Interviewer: The target is methylmalonyl-CoA epimerase: MTIDHVAIVVKDLDATLRFYTETLGFTELYREVIYDQGVEAVGLKAGDSSVELLLPLNETSPVARYRGDAATKLHHTAYRVADIEAALRALKEKGVALIDERPRRGAHGNLIAFLHPKSTGGVLIELCQPSRTRSPE

The starting minibinder is: GYGFYTYEEQEKFLKTIFKNPELLSEFIAYAKKRVGKEEKKIFEEFKKLVESGKEEEARELHRRFKMLFLFSMELFEESRQ

Modelled complex:
Amino acid sequence: MTIDHVAIVVKDLDATLRFYTETLGFTELYREVIYDQGVEAVGLKAGDSSVELLLPLNETSPVARYRGDAATKLHHTAYRVADIEAALRALKEKGVALIDERPRRGAHGNLIAFLHPKSTGGVLIELCQPSRTRSPE
Amino acid sequence: GYGFYTYEEQEKFLKTIFKNPELLSEFIAYAKKRVGKEEKKIFEEFKKLVESGKEEEARELHRRFKMLFLFSMELFEESRQ
Repeated sequence: MTIDHVAIVVKDLDATLRFYTETLGFTELYREVIYDQGVEAVGLKAGDSSVELLLPLNETSPVARYRGDAATKLHHTAYRVADIEAALRALKEKGVALIDERPRRGAHGNLIAFLHPKSTGGVLIELCQPSRTRSPE
Repeated sequence: GYGFYTYEEQEKFLKTIFKNPELLSEFIAYAKKRVGKEEKKIFEEFKKLVESGKEEEARELHRRFKMLFLFSMELFEESRQ
């Protein structure tokens, strides 16, 4: 299991993106509007992983409410698994609380599922099974 | 709590509104007031599916837009006591 991405919800995408690209030296990999999540996502290359900046499409979205008045807020960490169905089954057997009992579609055709923060100590954790049609970048 | 329902709590909520047309209407009206235009369409489609007895299709819409529904379910239940 490896880190696929870290997702950060932002209020000012342009300013935050400038900080990450110009000050921290990240390079932009992709931009995608993810209507299912109500965000525009900008992926920044971090080795074989990414930092994902999430701009809510409107301030009434769940992502905007999660961020609140903060300029940015860590939203979730995502970990790659080879077989998300098997991973979820094993976690359920161990008594881990889940937001998603079964995988659902995420970005780029990936399958995703979230663990419940009451089992993780308050952090949203995503399991991600990459699609073979996923961009290599 | 933690501000999110577990899968089991989501399922309990869904079963409740599937059996209670008045509560379904209240939930959808509540959720629609707190979301944008595109999200309102999702809640409208969900209501139509439930009212038409298409519960499995409604469950699929919930799964597809999990976070949208999850946040609305919790806030709605808190608003009712």

Designer: All structures and binding effects here come from computation, not measurement.

Interviewer: The first variant combines Y7→F and V35→H. The binder's Y7, in helix 1, lies against target E101 and shares a backbone hydrogen bond with L98, while its loop residue V35 grazes target T60. What happens?

Designer: Predicted binding is essentially unchanged. F7 keeps the tyrosine's contacts and H35 remains peripheral, so the starting design stays as the parent sequence.

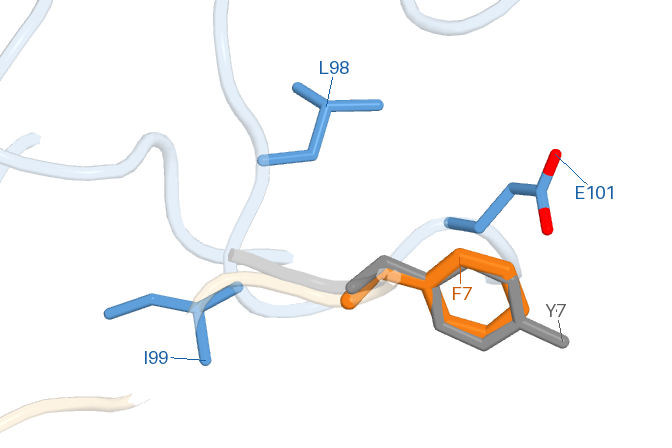
Y7→F beside target L98, I99 and E101, with the old side chain gray, the new one orange and target residues blue. Throughout, dashed lines are the polar contacts of just the one model drawn; only those that persist from model to model count as bonds in the text.

Interviewer: And Y7→F alone, at that same L98 and E101 contact?

Designer: Predicted affinity holds steady. The ring still meets E101 and the backbone bond survives, which suggests the hydroxyl is dispensable.

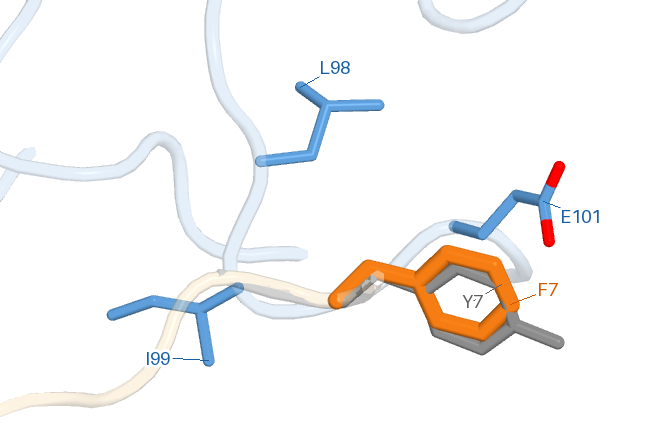
Y7→F with target L98, I99 and E101.

Interviewer: The binder's F65 sits in a loop, against target D36. What does F65→Y do?

Designer: It leaves predicted binding about the same. Y65 also reaches target Y35, but binder R63 loses its hydrogen bond to the backbone of target P103. The gain and loss may cancel.

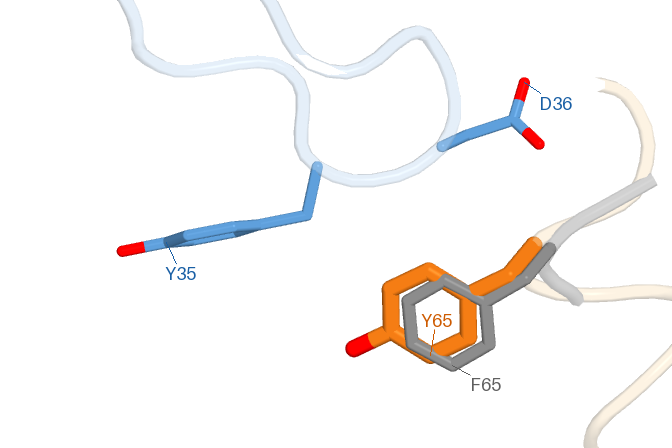
F65→Y with target Y35 and D36.

Interviewer: What about Y2→F with R64→Q? Binder Y2, in the N-terminal loop, rests on target H116, P117, K118 and G122, and R64 in helix 4 forms a salt bridge with target D36.

Designer: Predicted affinity hardly moves. F2 retains P117 and G122, and Q64 only brushes D36. That salt bridge appears expendable, perhaps because water competes for charges at a protein's surface.

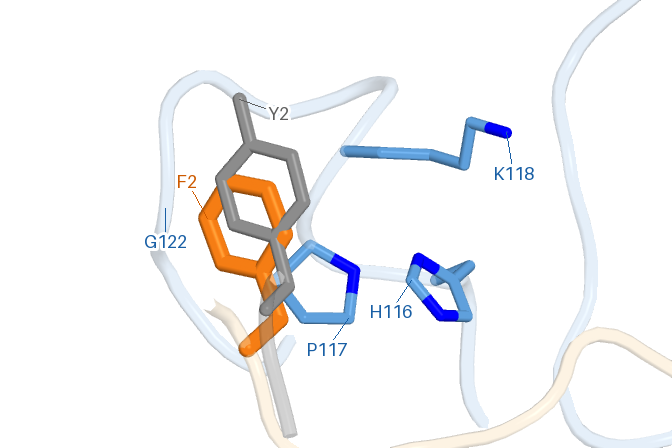
Y2→F with target H116, P117, K118 and G122.

Interviewer: In the same loop, binder F4 nestles against target I99, P117 and L124, with its backbone hydrogen-bonded to H116. How does F4→A fare?

Designer: Predicted affinity falls sharply, and the binder can no longer be placed reliably. Alanine's methyl group probably cannot cover the hydrophobic patch that the ring occupies.

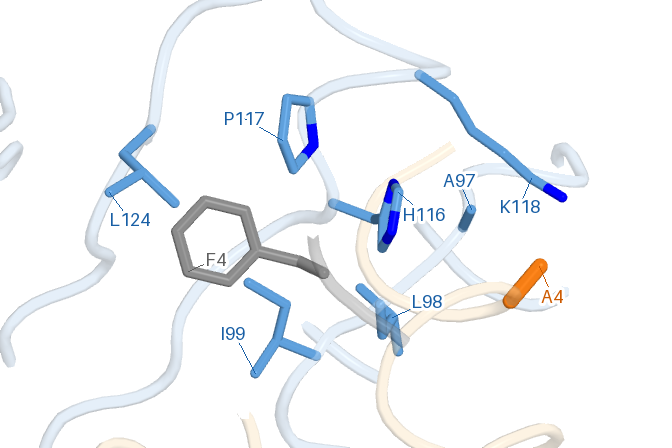
F4→A laid onto the earlier design's pose, with target A97, L98, I99, H116, P117, K118 and L124.

Interviewer: Y7→V replaces the binder's ring beside target E101 with a short, branched side chain. With what result?

Designer: Predicted binding is much as before. V7 keeps the backbone bond to target L98 and touches L98, D100 and E101, while binder M67 gains contact with I99. An aromatic ring seems optional here.

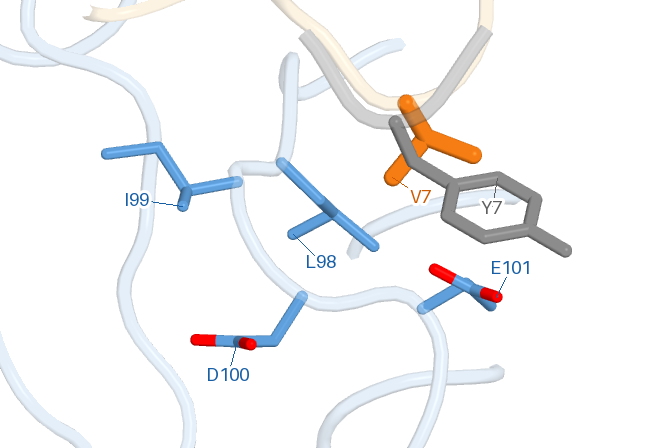
Y7→V with target L98, I99, D100 and E101.

Interviewer: Now Y7→N at that site comes with L75→Q. Binder L75, in helix 5, leans on target R65.

Designer: There is no real change in predicted affinity. N7 hydrogen-bonds to target E101 and Q75 to R65, and binder M67 again reaches I99. The new bonds may simply replace those the amides would make with water.

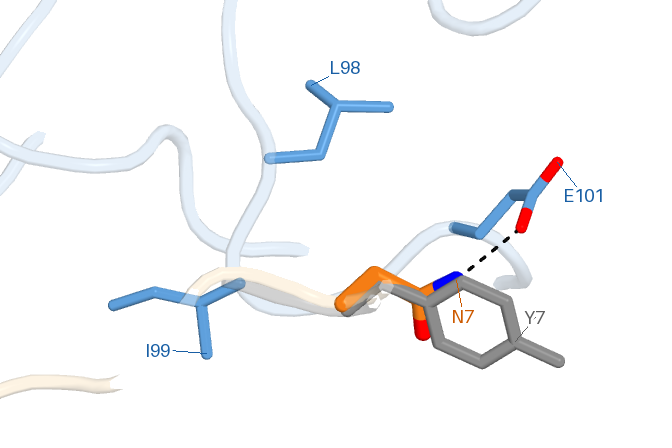
Y7→N with target L98, I99 and E101.

Interviewer: Also in helix 5, binder F71 lies across target P62 and R65. What follows from F71→L?

Designer: Predicted binding is reduced. Leucine touches the same residues, but binder Y2 loses its hold on target P117, K118 and G122. A flat ring may fit proline and arginine better, helping to seat the whole binder.

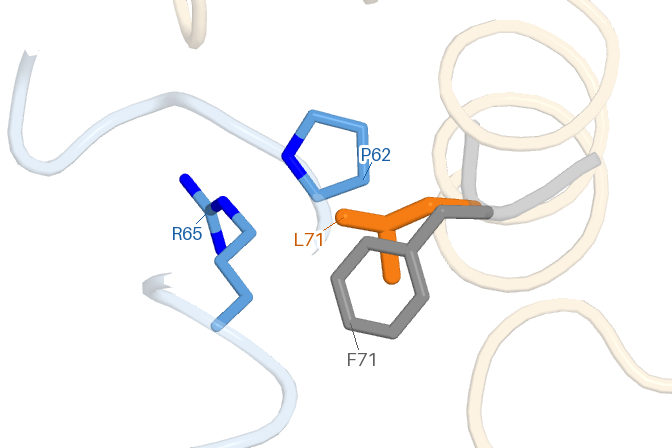
F71→L with target P62 and R65.

Interviewer: F4→W enlarges the binder's ring against target I99, P117 and L124. What is the prediction?

Designer: Predicted affinity stays level. W4 keeps those contacts and adds target Y66. Binder Y2 shifts from P117, K118 and G122 to target R65 and Y66, and Y7 reaches K92. The larger ring seems to fit by rearranging its neighbours, without net benefit.

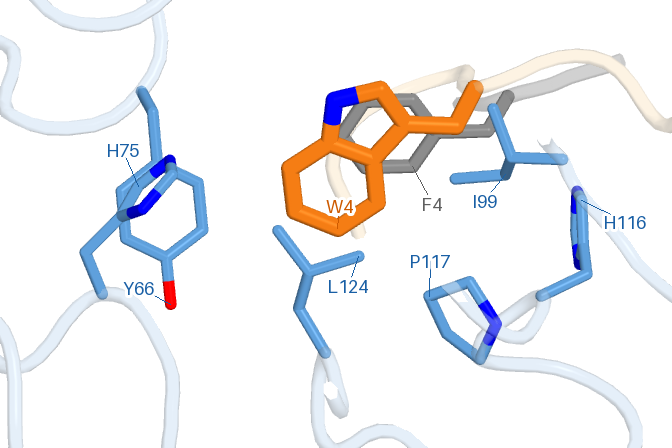
F4→W with target Y66, H75, I99, H116, P117 and L124.

Interviewer: Y7→K puts a positive charge where the binder's tyrosine meets target E101. How does that go?

Designer: Predicted binding is greatly reduced, and no trustworthy arrangement of the complex emerges. Lysine might look like a natural partner for glutamate, and the contacts don't explain this result.

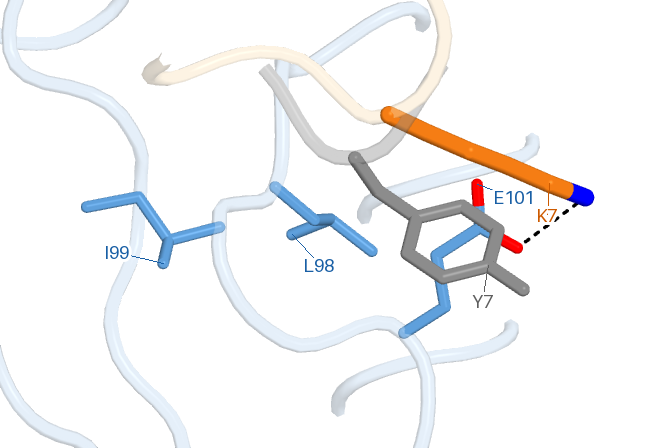
Y7→K with target L98, I99 and E101.

Interviewer: What does Y7→N do by itself, in place of the tyrosine beside target L98 and E101?

Designer: Predicted binding is about unchanged. N7 keeps the backbone bond and hydrogen-bonds to E101, while binder R63 loses its bond to target P103 and L70 parts from I99. The shared backbone bond may be why such different neutral side chains are tolerated.

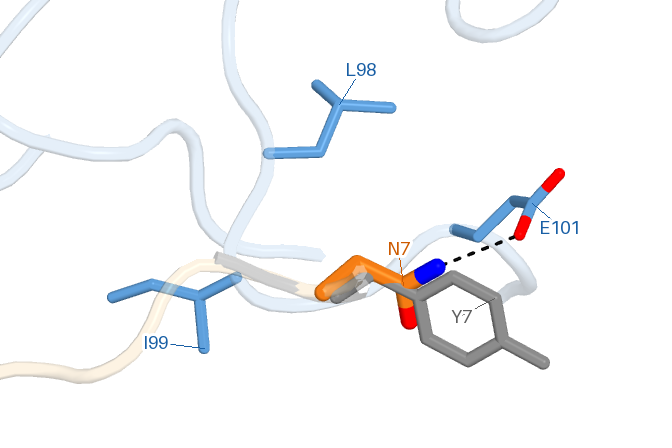
Y7→N with target L98, I99 and E101.

Interviewer: Suppose Y7→E joins F71→L, replacing the binder's rings at target E101 and at P62 and R65.

Designer: Predicted affinity falls, and the binding mode becomes uncertain. E7 could be repelled by target D100 and E101, but F71→L already lowers predicted binding alone, so the glutamate's share is unknown.

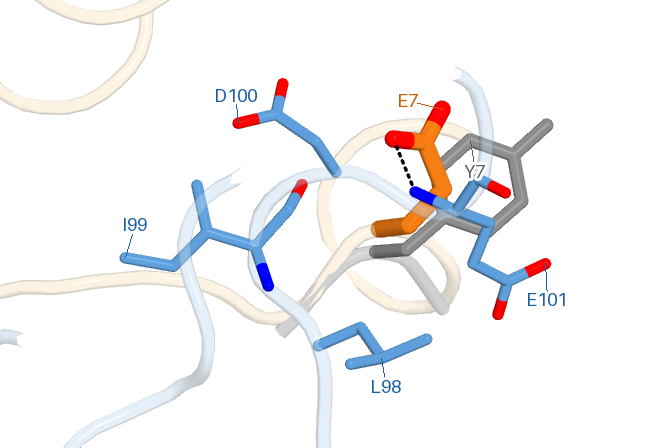
Y7→E with target L98, I99, D100 and E101.

Interviewer: Another variant pairs V35→I with R63→Y. Binder V35 skims target T60. R63, in helix 4, hydrogen-bonds to the backbone of target P103 and sits near the like-charged R102.

Designer: This pair reduces predicted binding and leaves the binder's placement in doubt. Tyrosine may fit poorly by that target loop, but the two mutations cannot be separated.

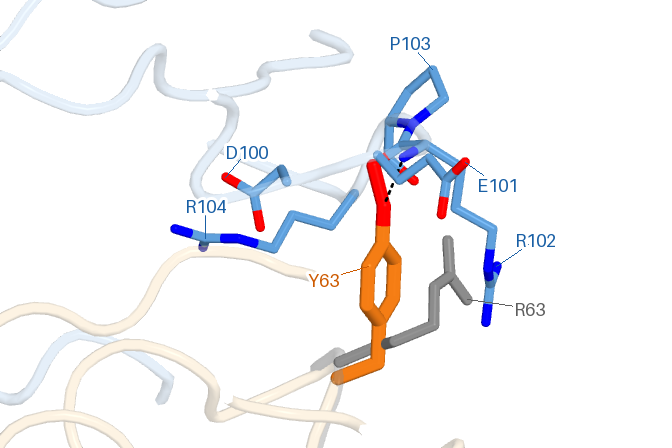
R63→Y with target D100, E101, R102, P103 and R104.

Interviewer: And R63→H, for that same binder arginine near target R102 and P103?

Designer: Predicted affinity rises, and this becomes the parent sequence. H63 hydrogen-bonds to the backbones of R102 and P103 and fits against both, as well as R104. Histidine is compact and mostly neutral, so it likely relieves repulsion while keeping a hydrogen bond donor in reach. Given the tyrosine variant, removing the charge may not be enough.

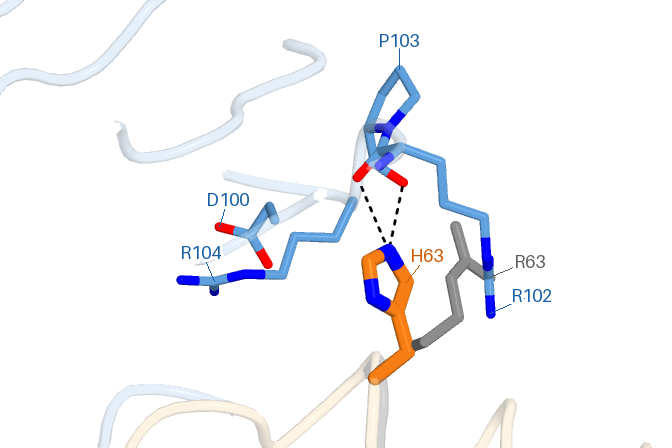
R63→H with target D100, R102, P103 and R104.

Interviewer: Next come F4→Y and L75→Q. In this parent sequence, binder F4 contacts target Y66, I99, P117 and L124, and L75 rests on target R65.

Designer: Predicted binding is improved, and both mutations are carried forward. Y4 keeps I99, P117, L124 and the backbone bond to H116 but leaves Y66, while Q75 is only just in reach of R65. The ring is preserved and a probably exposed leucine becomes polar, though neither mutation can be credited alone.

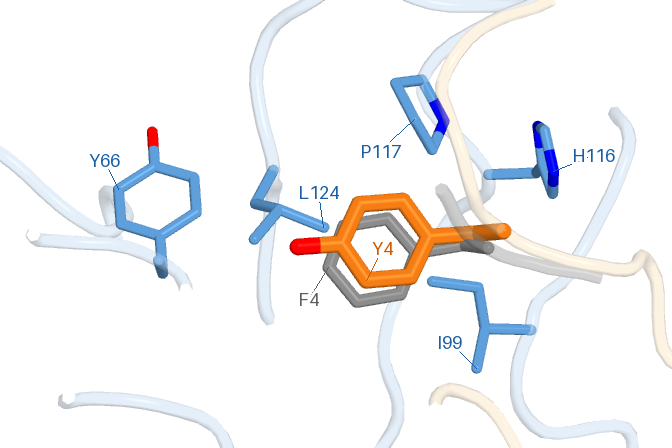
F4→Y with target Y66, I99, H116, P117 and L124.

Interviewer: How about L68→V with F71→L, both in helix 5? Binder L68 now only grazes target P62, and F71 lies against R65.

Designer: Predicted affinity falls, so the parent sequence stands. V68 makes faint contact with target D36, and L71 touches P62 and R65. Every variant with L71 has lost predicted affinity, which points toward the missing ring, although valine may contribute.

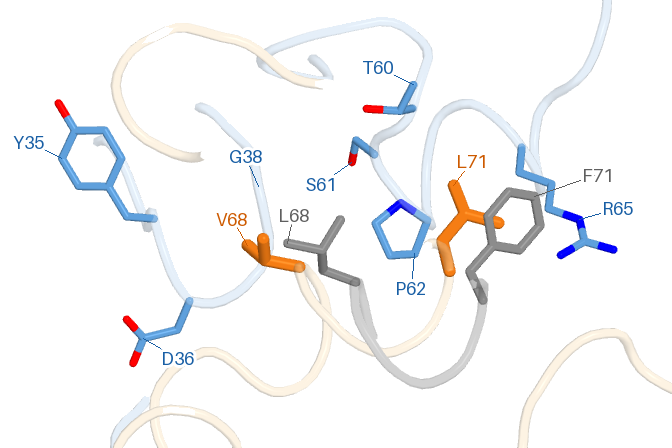
F71→L and L68→V with target Y35, D36, G38, T60, S61, P62 and R65.

Interviewer: Consider Y2→F with K66→Q. Binder Y2 covers target P117, K118 and G122. K66, in helix 5, lies along target I99, D100 and R104, with salt bridges to D100 and E101.

Designer: The fall in predicted affinity is large. Q66 still touches D100 and R104 but loses I99 and the salt bridges, while F2 leaves its site and just reaches target P62. Since Y2→F was tolerated in an earlier pair, losing the lysine's charge beside that acidic patch is the likelier cause.

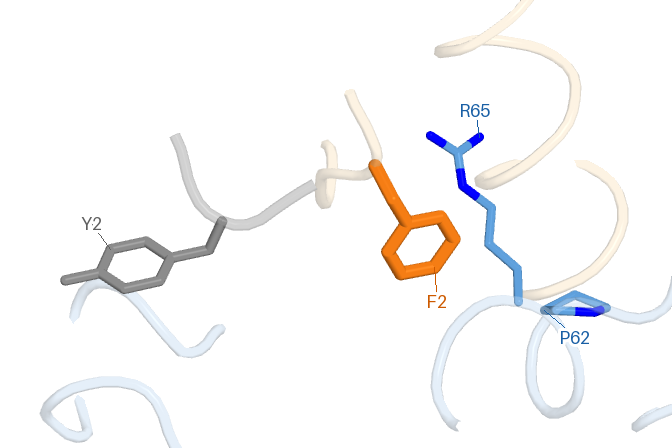
Y2→F with target P62 and R65, the old binder laid onto the new pose.

Interviewer: What of Y7→F with L70→S? Binder Y7 still meets target L98 and E101, and L70 in helix 5 sits against target I99.

Designer: Predicted binding is improved, giving a new parent sequence. F7 keeps the same contacts, and S70 scarcely reaches I99. Binder R34 replaces G36 in bonding to target T60, E38 meets target Y35, and H63 gains a bond to R102, while Y4 loses P117 and L124. The smaller serine may let the binder settle differently, but Y7→F was neutral only on an earlier parent sequence, so credit stays with the pair.

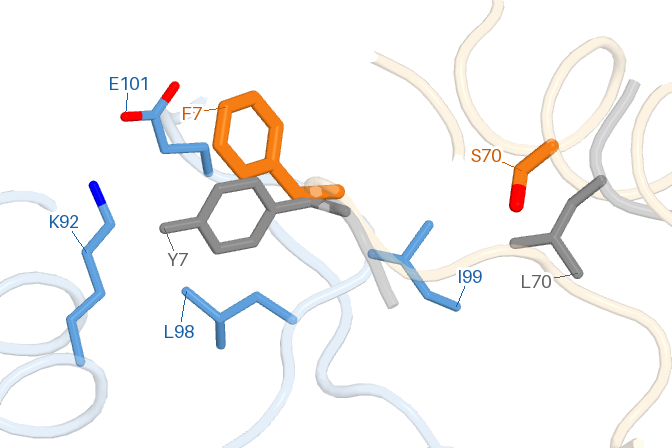
Y7→F and L70→S with target K92, L98, I99 and E101.

Interviewer: And Y2→F alone, where the binder's tyrosine now rests on target H116, P117, K118 and G122?

Designer: Predicted binding is effectively unchanged, and the parent sequence is retained. F2 preserves those contacts, so the ring seems sufficient. That strengthens the suspicion about K66→Q.

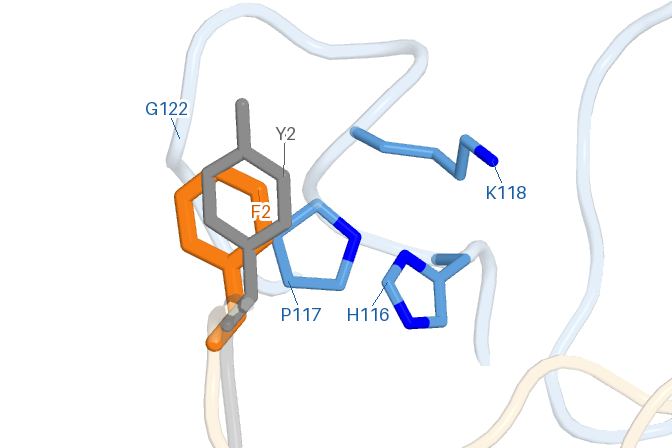
Y2→F with target H116, P117, K118 and G122.

Interviewer: Which design comes out best overall?

Designer: The one carrying F4→Y, Y7→F, R63→H, L70→S and L75→Q. Its predicted binding is greatly improved over the start, and its interface is modelled with confidence.

Its sequence is: GYGYYTFEEQEKFLKTIFKNPELLSEFIAYAKKRVGKEEKKIFEEFKKLVESGKEEEARELHHRFKMLFSFSMEQFEESRQ

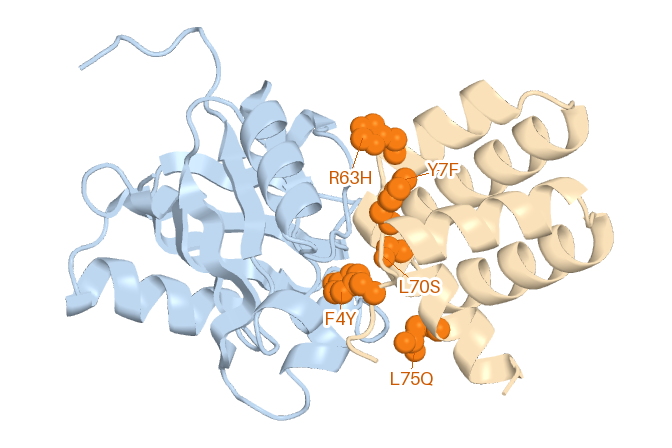
The whole final complex, with the target pale blue, the binder pale orange and side chains that differ from the start as orange spheres.

Interviewer: What does this target want from a binder?

Designer: The predictions favor an aromatic ring at binder position 4, by target I99 and H116, and phenylalanine at 71, against target P62 and R65. At 63 they favor histidine, which bonds to the target's R102 and P103 loop. Lysine at 66, near target D100, looks worth keeping, although its salt bridges are absent from the final model. Binder 66 to 68 also hold target D36 through their backbone, and M67 covers target I99, F114 and L124, though methionine's importance is untested.

Binder position 2 accepts tyrosine or phenylalanine, and 7 accepts varied neutral side chains while its backbone pairs with target L98. Small or polar residues suit 70 and 75, on the evidence of paired mutations. The predictions argue against alanine at 4, lysine at 7 and leucine at 71, and less certainly against glutamate at 7, tyrosine at 63 and glutamine at 66.